Reading the Interface: A Nanobody Against a Phytocyanin Domain-Containing Protein

The target is a phytocyanin domain-containing protein from Liliopsida (the monocots).

Target sequence: MKKLILVVIWGTFLTGGQQRSAAVEHIVGNSTWTIPASNSYYNDWARNTTFLVGDDLVFKFETGFYDMIQVSREEYEGCRYENPYRSFVIGPAKITFREEGTFYYLCSFGNYCSLGMNFYVYVQA

Starting binder, a nanobody: EVQLVESGGGLVQTGDSLRLSCAASGSFSSIYMSAWFRQAPGKQRELVARVFKDGTTYYADFAKVRFTISRDTAKQTVYLQMSSLRPEDTAVYYCAVGKVGGIYWGQGTQVTVSS

Modelled complex:
């Protein structure tokens, strides 16, 4: 007798609890993508949110006022964007997480990144 | 809160120049971006130009040669200098500023360019 029977019984409840039947659409910051009142606003939001592969991330902004740039960790830490993975200048912007990992986002306008228009997410499988 | 008042619009002829002004009330130091937009009848509003607090500017392709955005921090005013005006520049021109928490708009000023 394998341990499979015990795992199947408890695994049914545990694995069922970790899988969602539908992808979630995450509105960044639960509001518009803009210069926040607190430098940590978007990261605090991201820390209180679970992101899974297949979920969507939505940046609500009016075209011409902001952008959204996906960058490397090193670029994120310096508010740089010389080699972006993705660039969106037309709002609203929507992306789908296709793989697990850590992803870094910022606005390239003026000094907005240093004012808190940045965050990162950890996406789980 | 910021209030914005545009002025300087009017009826002009093809080839004329016009300077639009946008006076801001409240603290100018809290404004990170100032911009001009325009909206022609039946069209979507479009960016004309923007200037950031550090002086960096951006222009729409149609504006790059003929229009200049600038700021006068002492007067708390944003300008749009328009030259070589054409009938297709006819629109309501709106001033906008970006600050913490969002974007603030003026009421607009009409520019009409006759052929």
């Amino acid at each position: 007798m394998k341990k499979l029977i015990l795992v199947v019984i408890w695994g049914t409840f545990l694995t069922g609890g970790q899988q969602r039947s539908a992808a979630v659409e995450h509105i960044v910051g639960n509001s518009t993508w803009t210069i926040p009142a607190s430098n940590s606003y978007y990261n605090d939001w991201a820390r209180n949110t679970t992101f899974l592969v297949g979920d969507d991330l939505v940046f609500k902004f009016e075209t011409g006022f902001y952008d959204m740039i996906q960058v490397s960790r090193e670029e994120y830490e310096g508010c740089r964007y010389e080699n972006p993975y993705r660039s969106f200048v037309i709002g609203p912007a929507k992306i789908t997480f296709r793989e697990e990992g850590t992803f870094y986002y910022l606005c390239s306008f003026g000094n907005y990144c240093s004012l808190g228009m940045n965050f990162y997410v950890y996406v789980q499988a | 809160e910021v209030q914005l008042v545009e002025s300087g619009g009017g009826l002009v002829q093809t080839g004329d120049s016009l300077r639009l002004s946008c006076a801001a009330s409240g603290s100018f130091s809290s404004i990170y971006m100032s911009a001009w937009f325009r909206q022609a009848p039946g069209k979507q509003r479009e960016l004309v130009a923007r200037v950031f607090k550090d002086g960096t500017t951006y222009y729409a392709d149609f504006a790059k040669v003929r229009f200049t955005i600038s700021r006068d921090t002492a007067k708390q005013t944003v300008y749009l200098q328009m030259s070589s005006l054409r009938p297709e520049d006819t629109a309501v021109y709106y001033c906008a500023v970006g600050k913490v928490g969002g974007i603030y708009w003026g009421q607009g000023t009409q520019v009409t360019v006759s052929s």

Every structure and every binding outcome described here is computed from models of the target and binder together; none has been measured.

1. With p.Tyr32Gln, the binder appears, in the prediction, to bind the target far more tightly, so Gln32 is carried forward. The position lies in CDR1 (binder residues are counted straight along the chain). In the starting design, Tyr32 rests against the target's Ile35, Tyr112 and Leu115. Gln32 touches the same three residues with a smaller, non-aromatic side chain that carries a polar amide. Since the packing partners do not change, the contacts alone do not explain so large a predicted gain. What they do show is that an aromatic ring is not needed to cover this patch.

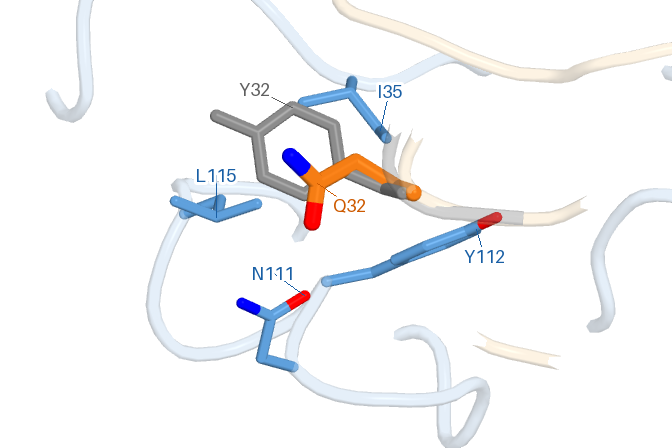
Binder p.Tyr32Gln, with the old side chain in gray, the new one in orange and the target's Ile35, Asn111, Tyr112 and Leu115 in blue. Throughout, dashed lines are the polar contacts of just the one model drawn; some don't hold up in repeat predictions, and the text doesn't count them.

2. Predicted engagement of the target by the p.Gly98Val variant intensifies greatly, and Val98 joins Gln32 in the current lead. Position 98 is in CDR3. Glycine has no side chain, and Gly98 makes no steady contact with the target. Val98 packs against the target's Ile35, Phe65, Tyr66 and Tyr112, a largely nonpolar and aromatic group. The likely reason for the gain is simple: a compact, greasy side chain now covers a greasy surface that glycine left uncovered.

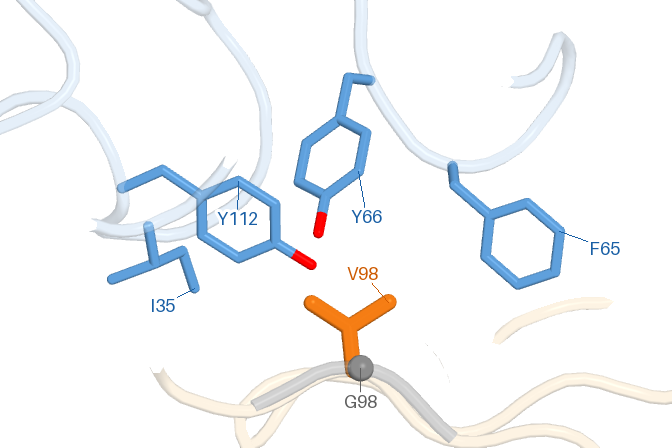
Binder p.Gly98Val beside the target's Ile35, Phe65, Tyr66 and Tyr112.

3. With p.Val98Ile, the binder is expected to bind far less tightly than the current lead, so Val98 stays. The edit enlarges the CDR3 side chain slightly and keeps it nonpolar. Ile98 still packs against the target's Ile35, Phe65, Tyr66 and Tyr112, just as Val98 does. The difference appears nearby, where the backbone of the binder's Gly102 loses its hydrogen bond to the target's Thr34. One inference is that the added bulk at position 98 disturbs how the rest of the loop sits.

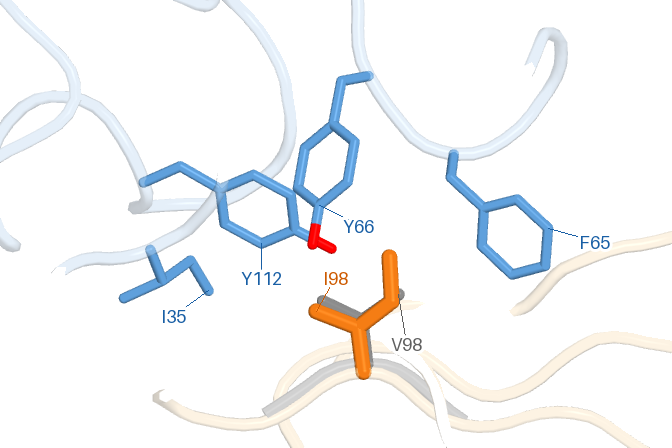
Binder p.Val98Ile beside the target's Ile35, Phe65, Tyr66 and Tyr112.

4. Annotation for the binder: p.Ala96Tyr/p.Val98Ile/p.Val100Tyr makes it bind the target far worse, by prediction, and none of the three edits is kept. All sit in CDR3. In the current lead, Ala96 packs on the target's Phe65, Val98 covers its hydrophobic patch, and Val100 packs on Ala37. In the variant, the model cannot place any of the three new side chains reliably, so there are no trustworthy new contacts to compare. p.Val98Ile is unfavorable in the prediction when made alone, but the share of the two tyrosines cannot be separated out.

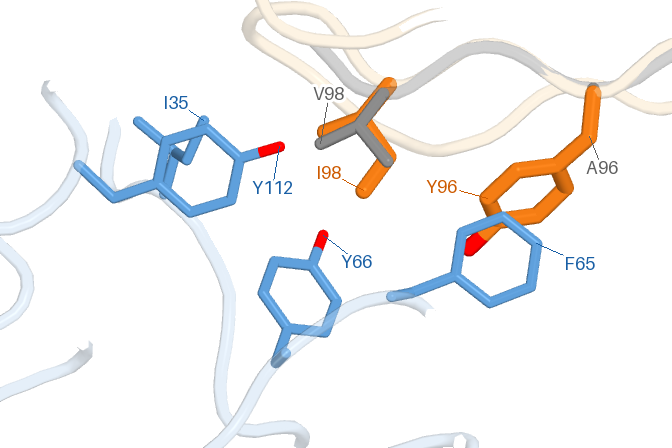
Binder p.Ala96Tyr and p.Val98Ile, with the variant laid onto the earlier design's pose, near the target's Ile35, Phe65, Tyr66 and Tyr112.

5. With p.Val98Ala, the binder appears, in the prediction, to bind the target far less tightly, and Val98 is retained. This edit shrinks the same CDR3 side chain. Ala98 only grazes the target's Phe65, Tyr66 and Tyr112, and its contact with Ile35 is gone. Two hydrogen bonds elsewhere also disappear: one from the binder's Gln32 to the target's Asn111, and one from the backbone of Gly102 to Thr34. Alanine is probably too small to fill the space that valine occupies.

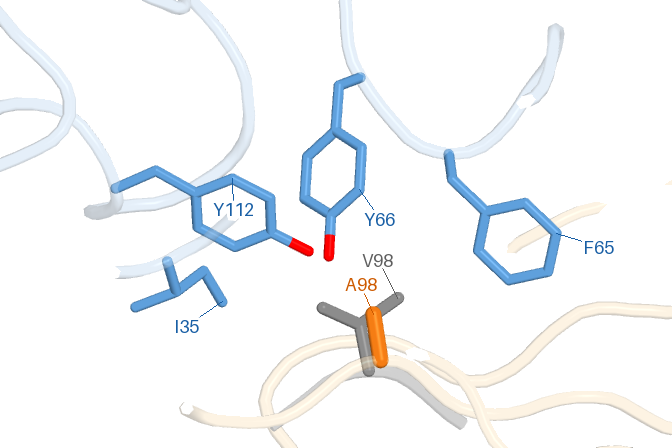
Binder p.Val98Ala beside the target's Ile35, Phe65, Tyr66 and Tyr112.

6. Predicted engagement of the target by the p.Val98Gln variant wanes sharply, leaving the current lead unchanged. Here the CDR3 side chain becomes longer and polar. Gln98 gains a hydrogen bond to the target's Tyr66 and still packs on Tyr66 and Tyr112, but it gives up Ile35 and Phe65. The neighboring loop changes too: Val100 moves its packing from the target's Ala37 to Ile35, while the backbone hydrogen bonds from Gly101 to Ile35 and from Gly102 to Thr34 are lost. A polar side chain is likely a poor match for this mostly nonpolar patch, and one new hydrogen bond does not appear to make up for it.

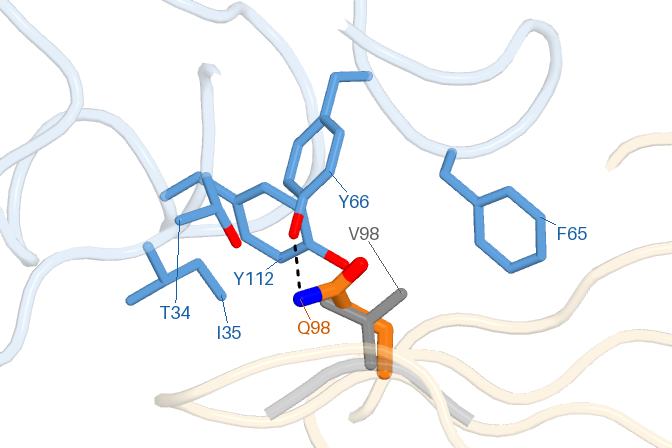
Binder p.Val98Gln beside the target's Thr34, Ile35, Phe65, Tyr66 and Tyr112.

7. With p.Arg50Trp, the binder is expected to bind far less tightly, so Arg50 stays. This residue is in CDR2. In the current lead, its side chain hydrogen-bonds to the backbone of the target's Gly64 and also packs on Phe109. Trp50 has no placement the model can be trusted on, so its contacts cannot be read. Tryptophan replaces a flexible, positively charged side chain with a bulky aromatic one, and that change in size and charge may be what the site does not accept.

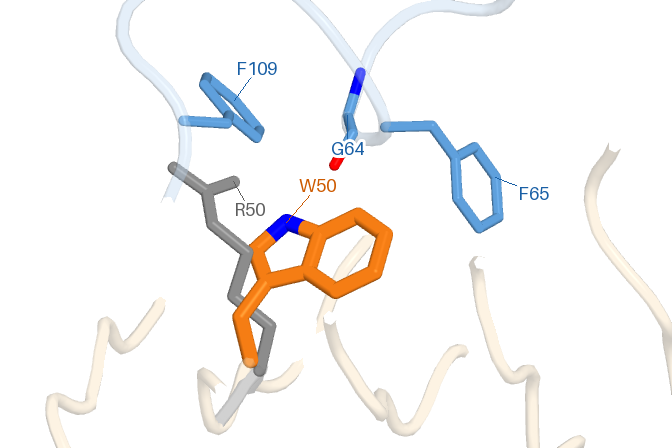
Binder p.Arg50Trp, with the variant laid onto the earlier design's pose, near the target's Gly64, Phe65 and Phe109.

8. Annotation for the binder: p.Arg50Met makes it bind the target worse, by prediction, though the drop is plain rather than large. The current lead keeps Arg50. Methionine is long and flexible like arginine, but it has no charge. Met50 still packs on the target's Phe109, while the hydrogen bond to the backbone of Gly64 is gone. In CDR1, Gln32 also stops packing on the target's Tyr112. The loss fits the idea that arginine's polar end matters here as well as its length.

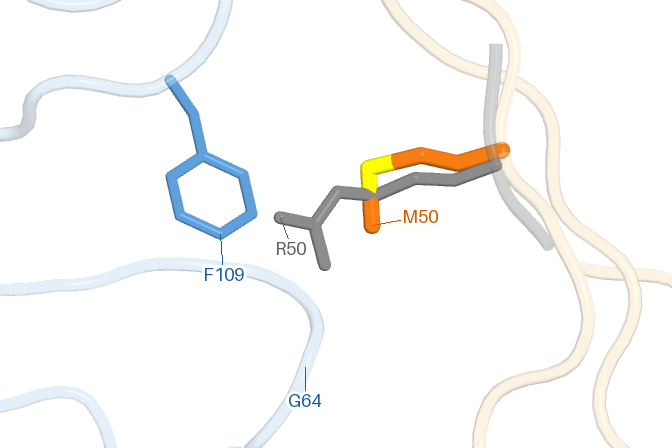
Binder p.Arg50Met beside the target's Gly64 and Phe109.

9. With p.Ile103Val, the binder appears, in the prediction, to bind the target about as tightly as before. With no clear gain, the edit is not adopted and Ile103 remains in the current lead. The position is near the end of CDR3. Ile103 packs on the target's Phe65 and Tyr66, and Val103 does the same. The two side chains are both nonpolar and differ little in size, which probably accounts for the similar result.

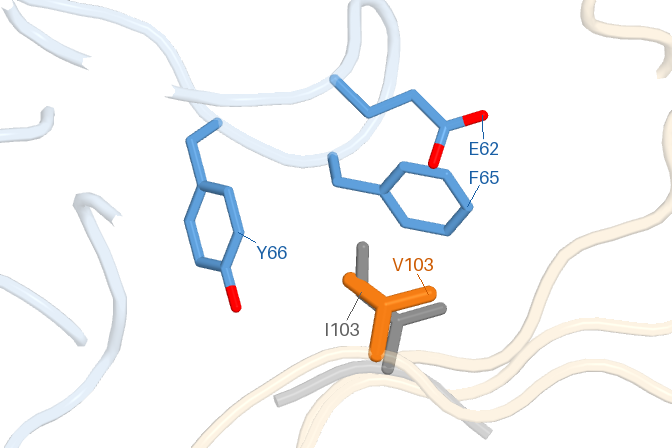
Binder p.Ile103Val beside the target's Glu62, Phe65 and Tyr66.

10. Predicted engagement of the target by the p.Gln32His/p.Val98Pro/p.Gly101Leu variant wanes sharply, and all three edits are dropped. In the current lead, Gln32 in CDR1 packs on the target's Ile35, Tyr112 and Leu115 and hydrogen-bonds to Asn111. In CDR3, Val98 covers the hydrophobic patch, and the backbone of Gly101 hydrogen-bonds with the backbone of Ile35. None of the replacements is placed reliably by the model. The variant therefore alters three contacting positions at once, and nothing here shows which edit does the most harm.

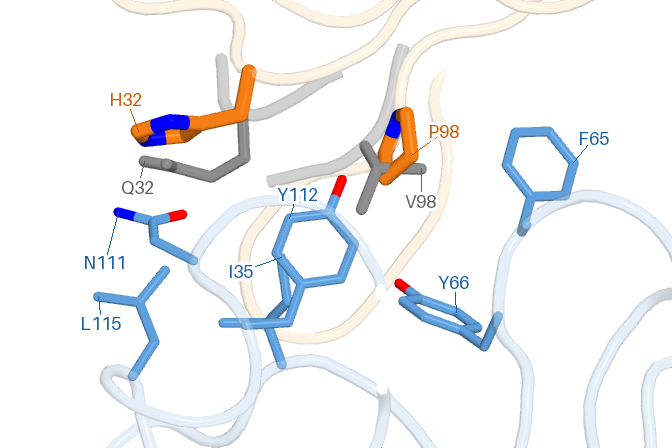
Binder p.Gln32His and p.Val98Pro near the target's Ile35, Phe65, Tyr66, Asn111, Tyr112 and Leu115.

11. With p.Met33Ile, the binder is expected to bind far less tightly, so Met33 stays. This CDR1 residue packs on the target's Phe65 in the current lead. Ile33 is also nonpolar, but the model gives it no dependable position. Isoleucine is shorter than methionine and branched close to the backbone, so a difference in shape, rather than in polarity, is the more likely cause. Without a trusted pose, that remains a tentative reading.

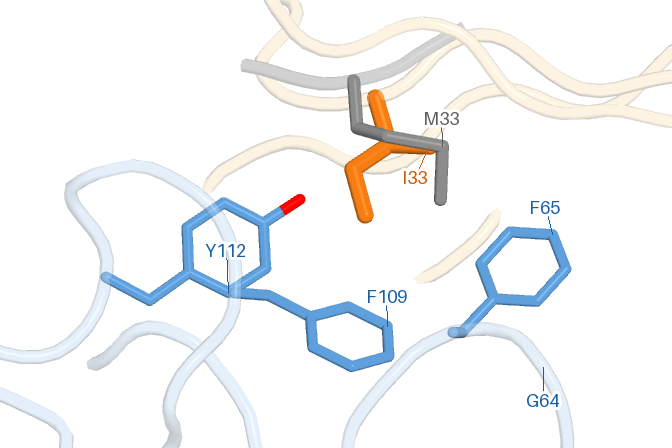
Binder p.Met33Ile beside the target's Gly64, Phe65, Phe109 and Tyr112.

12. Annotation for the binder: p.Arg50Leu makes it bind the target far worse, by prediction, and Arg50 is kept. The edit puts a shorter, uncharged side chain in CDR2. Arg50 reaches both the backbone of the target's Gly64 and the ring of Phe109; Leu50 holds no steady contact with the target at all. Leucine has no polar group to replace the hydrogen bond, and it is probably too short to keep the packing.

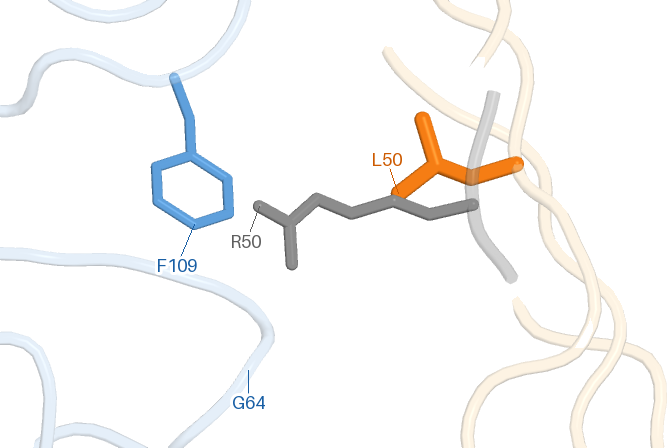
Binder p.Arg50Leu beside the target's Gly64 and Phe109.

13. With p.Arg50Phe, the binder appears, in the prediction, to bind the target far less tightly, and the current lead does not change. Phe50 keeps the CDR2 packing on the target's Phe109, now with one aromatic residue against another, but it loses the hydrogen bond to the backbone of Gly64. Packing on Phe109 is evidently not enough by itself in these models. The missing hydrogen bond is a likely contributor, although Met50 has the same listed contacts and a smaller predicted loss, a difference the contacts do not explain.

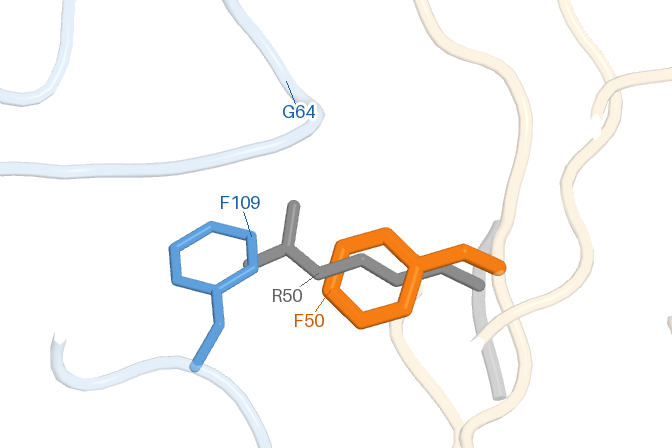
Binder p.Arg50Phe beside the target's Gly64 and Phe109.

14. Predicted engagement of the target by the p.Tyr58Asp/p.Val100Ile/p.Ile103Arg variant intensifies plainly, and all three edits are carried forward. Position 58, in CDR2, has no steady contact with the target before or after. In CDR3, Ile100 keeps Val100's packing on the target's Ala37 and adds Ile35. Arg103 gives up Tyr66, still packs on Phe65, and forms a salt bridge with Glu62. In the framework, Phe37 now also packs on Gly64. Pairing a positive side chain with the target's negative Glu62 is a reasonable explanation, but the three edits arrive together and their shares cannot be divided.

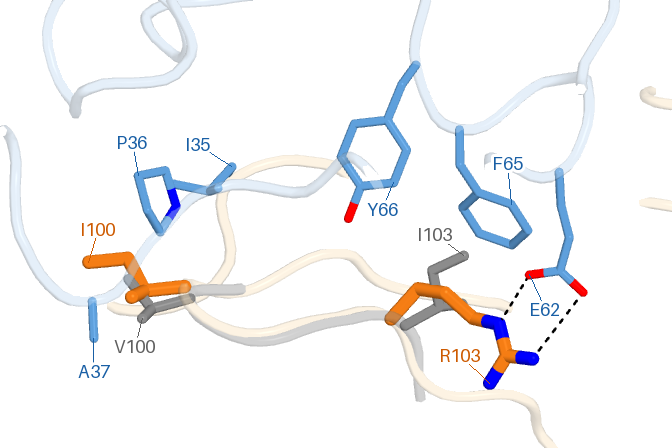
Binder p.Val100Ile and p.Ile103Arg beside the target's Ile35, Pro36, Ala37, Glu62, Phe65 and Tyr66.

15. With p.Met33Asn/p.Val97Met/p.Gly102Trp, the binder is expected to bind far less tightly, and none of these edits is kept. In the current lead, Met33 in CDR1 packs on the target's Phe65, Val97 in CDR3 touches that same residue only lightly, and the backbone of Gly102 hydrogen-bonds to Thr34. The model finds no reliable position for any of the three new side chains. Replacing glycine with tryptophan is a very large increase in size, which may matter, but the edits are not tested apart.

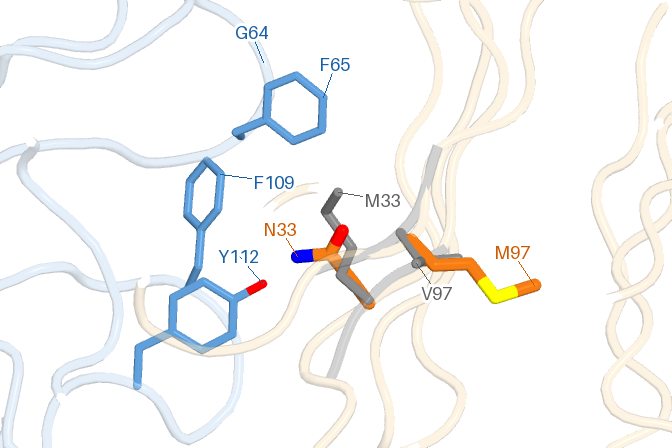
Binder p.Met33Asn and p.Val97Met, with the variant laid onto the earlier design's pose, near the target's Gly64, Phe65, Phe109 and Tyr112.

16. Annotation for the binder: p.Val98Ile makes it bind the target far worse, by prediction, and Val98 stays. This is the edit of variant 3, now made in a lead that carries Asp58, Ile100 and Arg103. Ile98 packs on the target's Ile35, Phe65 and Tyr66 but no longer on Tyr112, and the hydrogen bond from the backbone of Gly102 to Thr34 is lost again. The repeat in a changed loop supports the inference that even a small increase in size is poorly tolerated here.

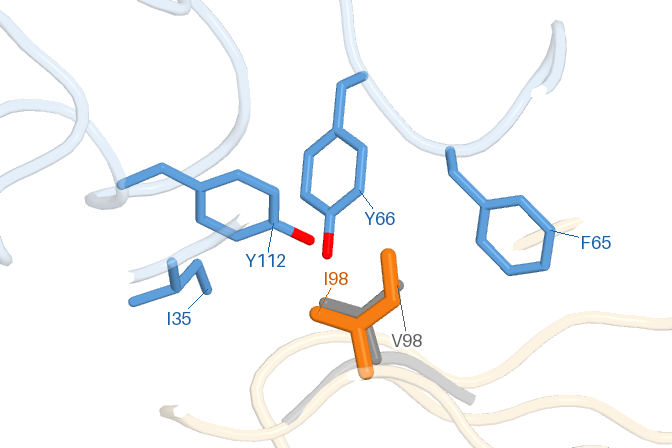
Binder p.Val98Ile in the updated lead, beside the target's Ile35, Phe65, Tyr66 and Tyr112.

17. With p.Phe52Leu/p.Ala96Ser/p.Arg103Lys, the binder appears, in the prediction, to bind the target far less tightly, so all three edits are set aside. In CDR2, Leu52 keeps the target's Phe109 but loses Gly110. In CDR3, Ser96 still packs on Phe65, as does Lys103, but Lys103 drops the salt bridge with Glu62. Framework Arg45 picks up a salt bridge with Glu62 instead, Leu47 gains packing on Gly64, and Ile100 gains Leu115. Against that, Val98 loses Tyr112 and the backbone of Gly102 loses Thr34. These mixed changes do not single out one edit as the cause.

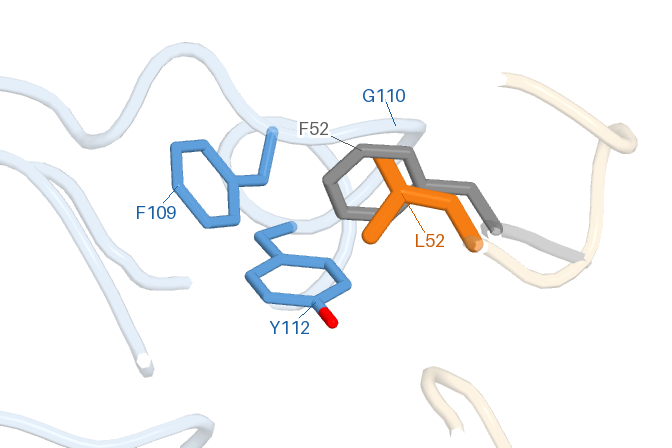
Binder p.Phe52Leu beside the target's Phe109, Gly110 and Tyr112.

18. Predicted engagement of the target by the p.Val98Thr variant wanes, plainly but not drastically, and Val98 remains. Threonine is close to valine in size but carries a hydroxyl group. Thr98 still packs on the target's Ile35, Tyr66 and Tyr112, and loses Phe65. Because size barely changes, the added polarity is the likelier reason for the weaker prediction.

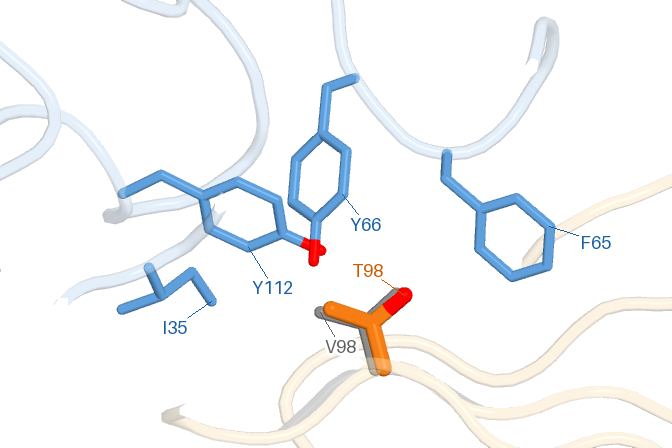
Binder p.Val98Thr beside the target's Ile35, Phe65, Tyr66 and Tyr112.

The best design overall is the lead established by variant 14. It carries p.Tyr32Gln/p.Tyr58Asp/p.Gly98Val/p.Val100Ile/p.Ile103Arg and is predicted to bind far more tightly than the starting design.

Final binder sequence: EVQLVESGGGLVQTGDSLRLSCAASGSFSSIQMSAWFRQAPGKQRELVARVFKDGTTDYADFAKVRFTISRDTAKQTVYLQMSSLRPEDTAVYYCAVVKIGGRYWGQGTQVTVSS

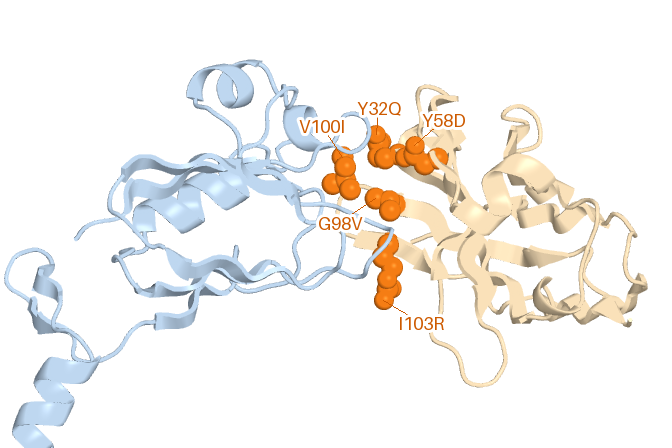
The whole final complex, with the target in pale blue, the binder in pale orange and the side chains that differ from the start shown as orange spheres.

What this target wants from a binder, as far as the predictions go, is a close-fitting nonpolar center with polar contacts placed around it. The center is binder position 98, facing the target's Ile35, Phe65, Tyr66 and Tyr112. The predictions favor valine there: glycine and alanine offer too little, isoleucine appears too large, and threonine and glutamine bring polarity that the patch does not seem to reward.

Position 50 favors arginine, which can both hydrogen-bond to the backbone of Gly64 and pack on Phe109. Methionine, leucine, phenylalanine and tryptophan are all predicted to be worse, so a nonpolar or aromatic side chain is best avoided. At position 33, methionine against Phe65 is favored over isoleucine; asparagine is tried only alongside other edits. At position 32, glutamine is strongly favored over tyrosine, for reasons the contacts leave open.

Near the end of CDR3, isoleucine and valine are about equal at position 103. Arginine there gains a salt bridge with Glu62, and isoleucine at position 100 adds packing on Ile35, but both belong to a joint change, so their separate value is unproven. Glycines 101 and 102 supply backbone hydrogen bonds to Ile35 and Thr34. Bulky replacements at either are tried only within unfavorable combinations, so caution is sensible, though not firmly established. The wider lesson is to judge a side chain by its fit as well as its contacts: several variants keep most of their packing and are still predicted to bind much less tightly.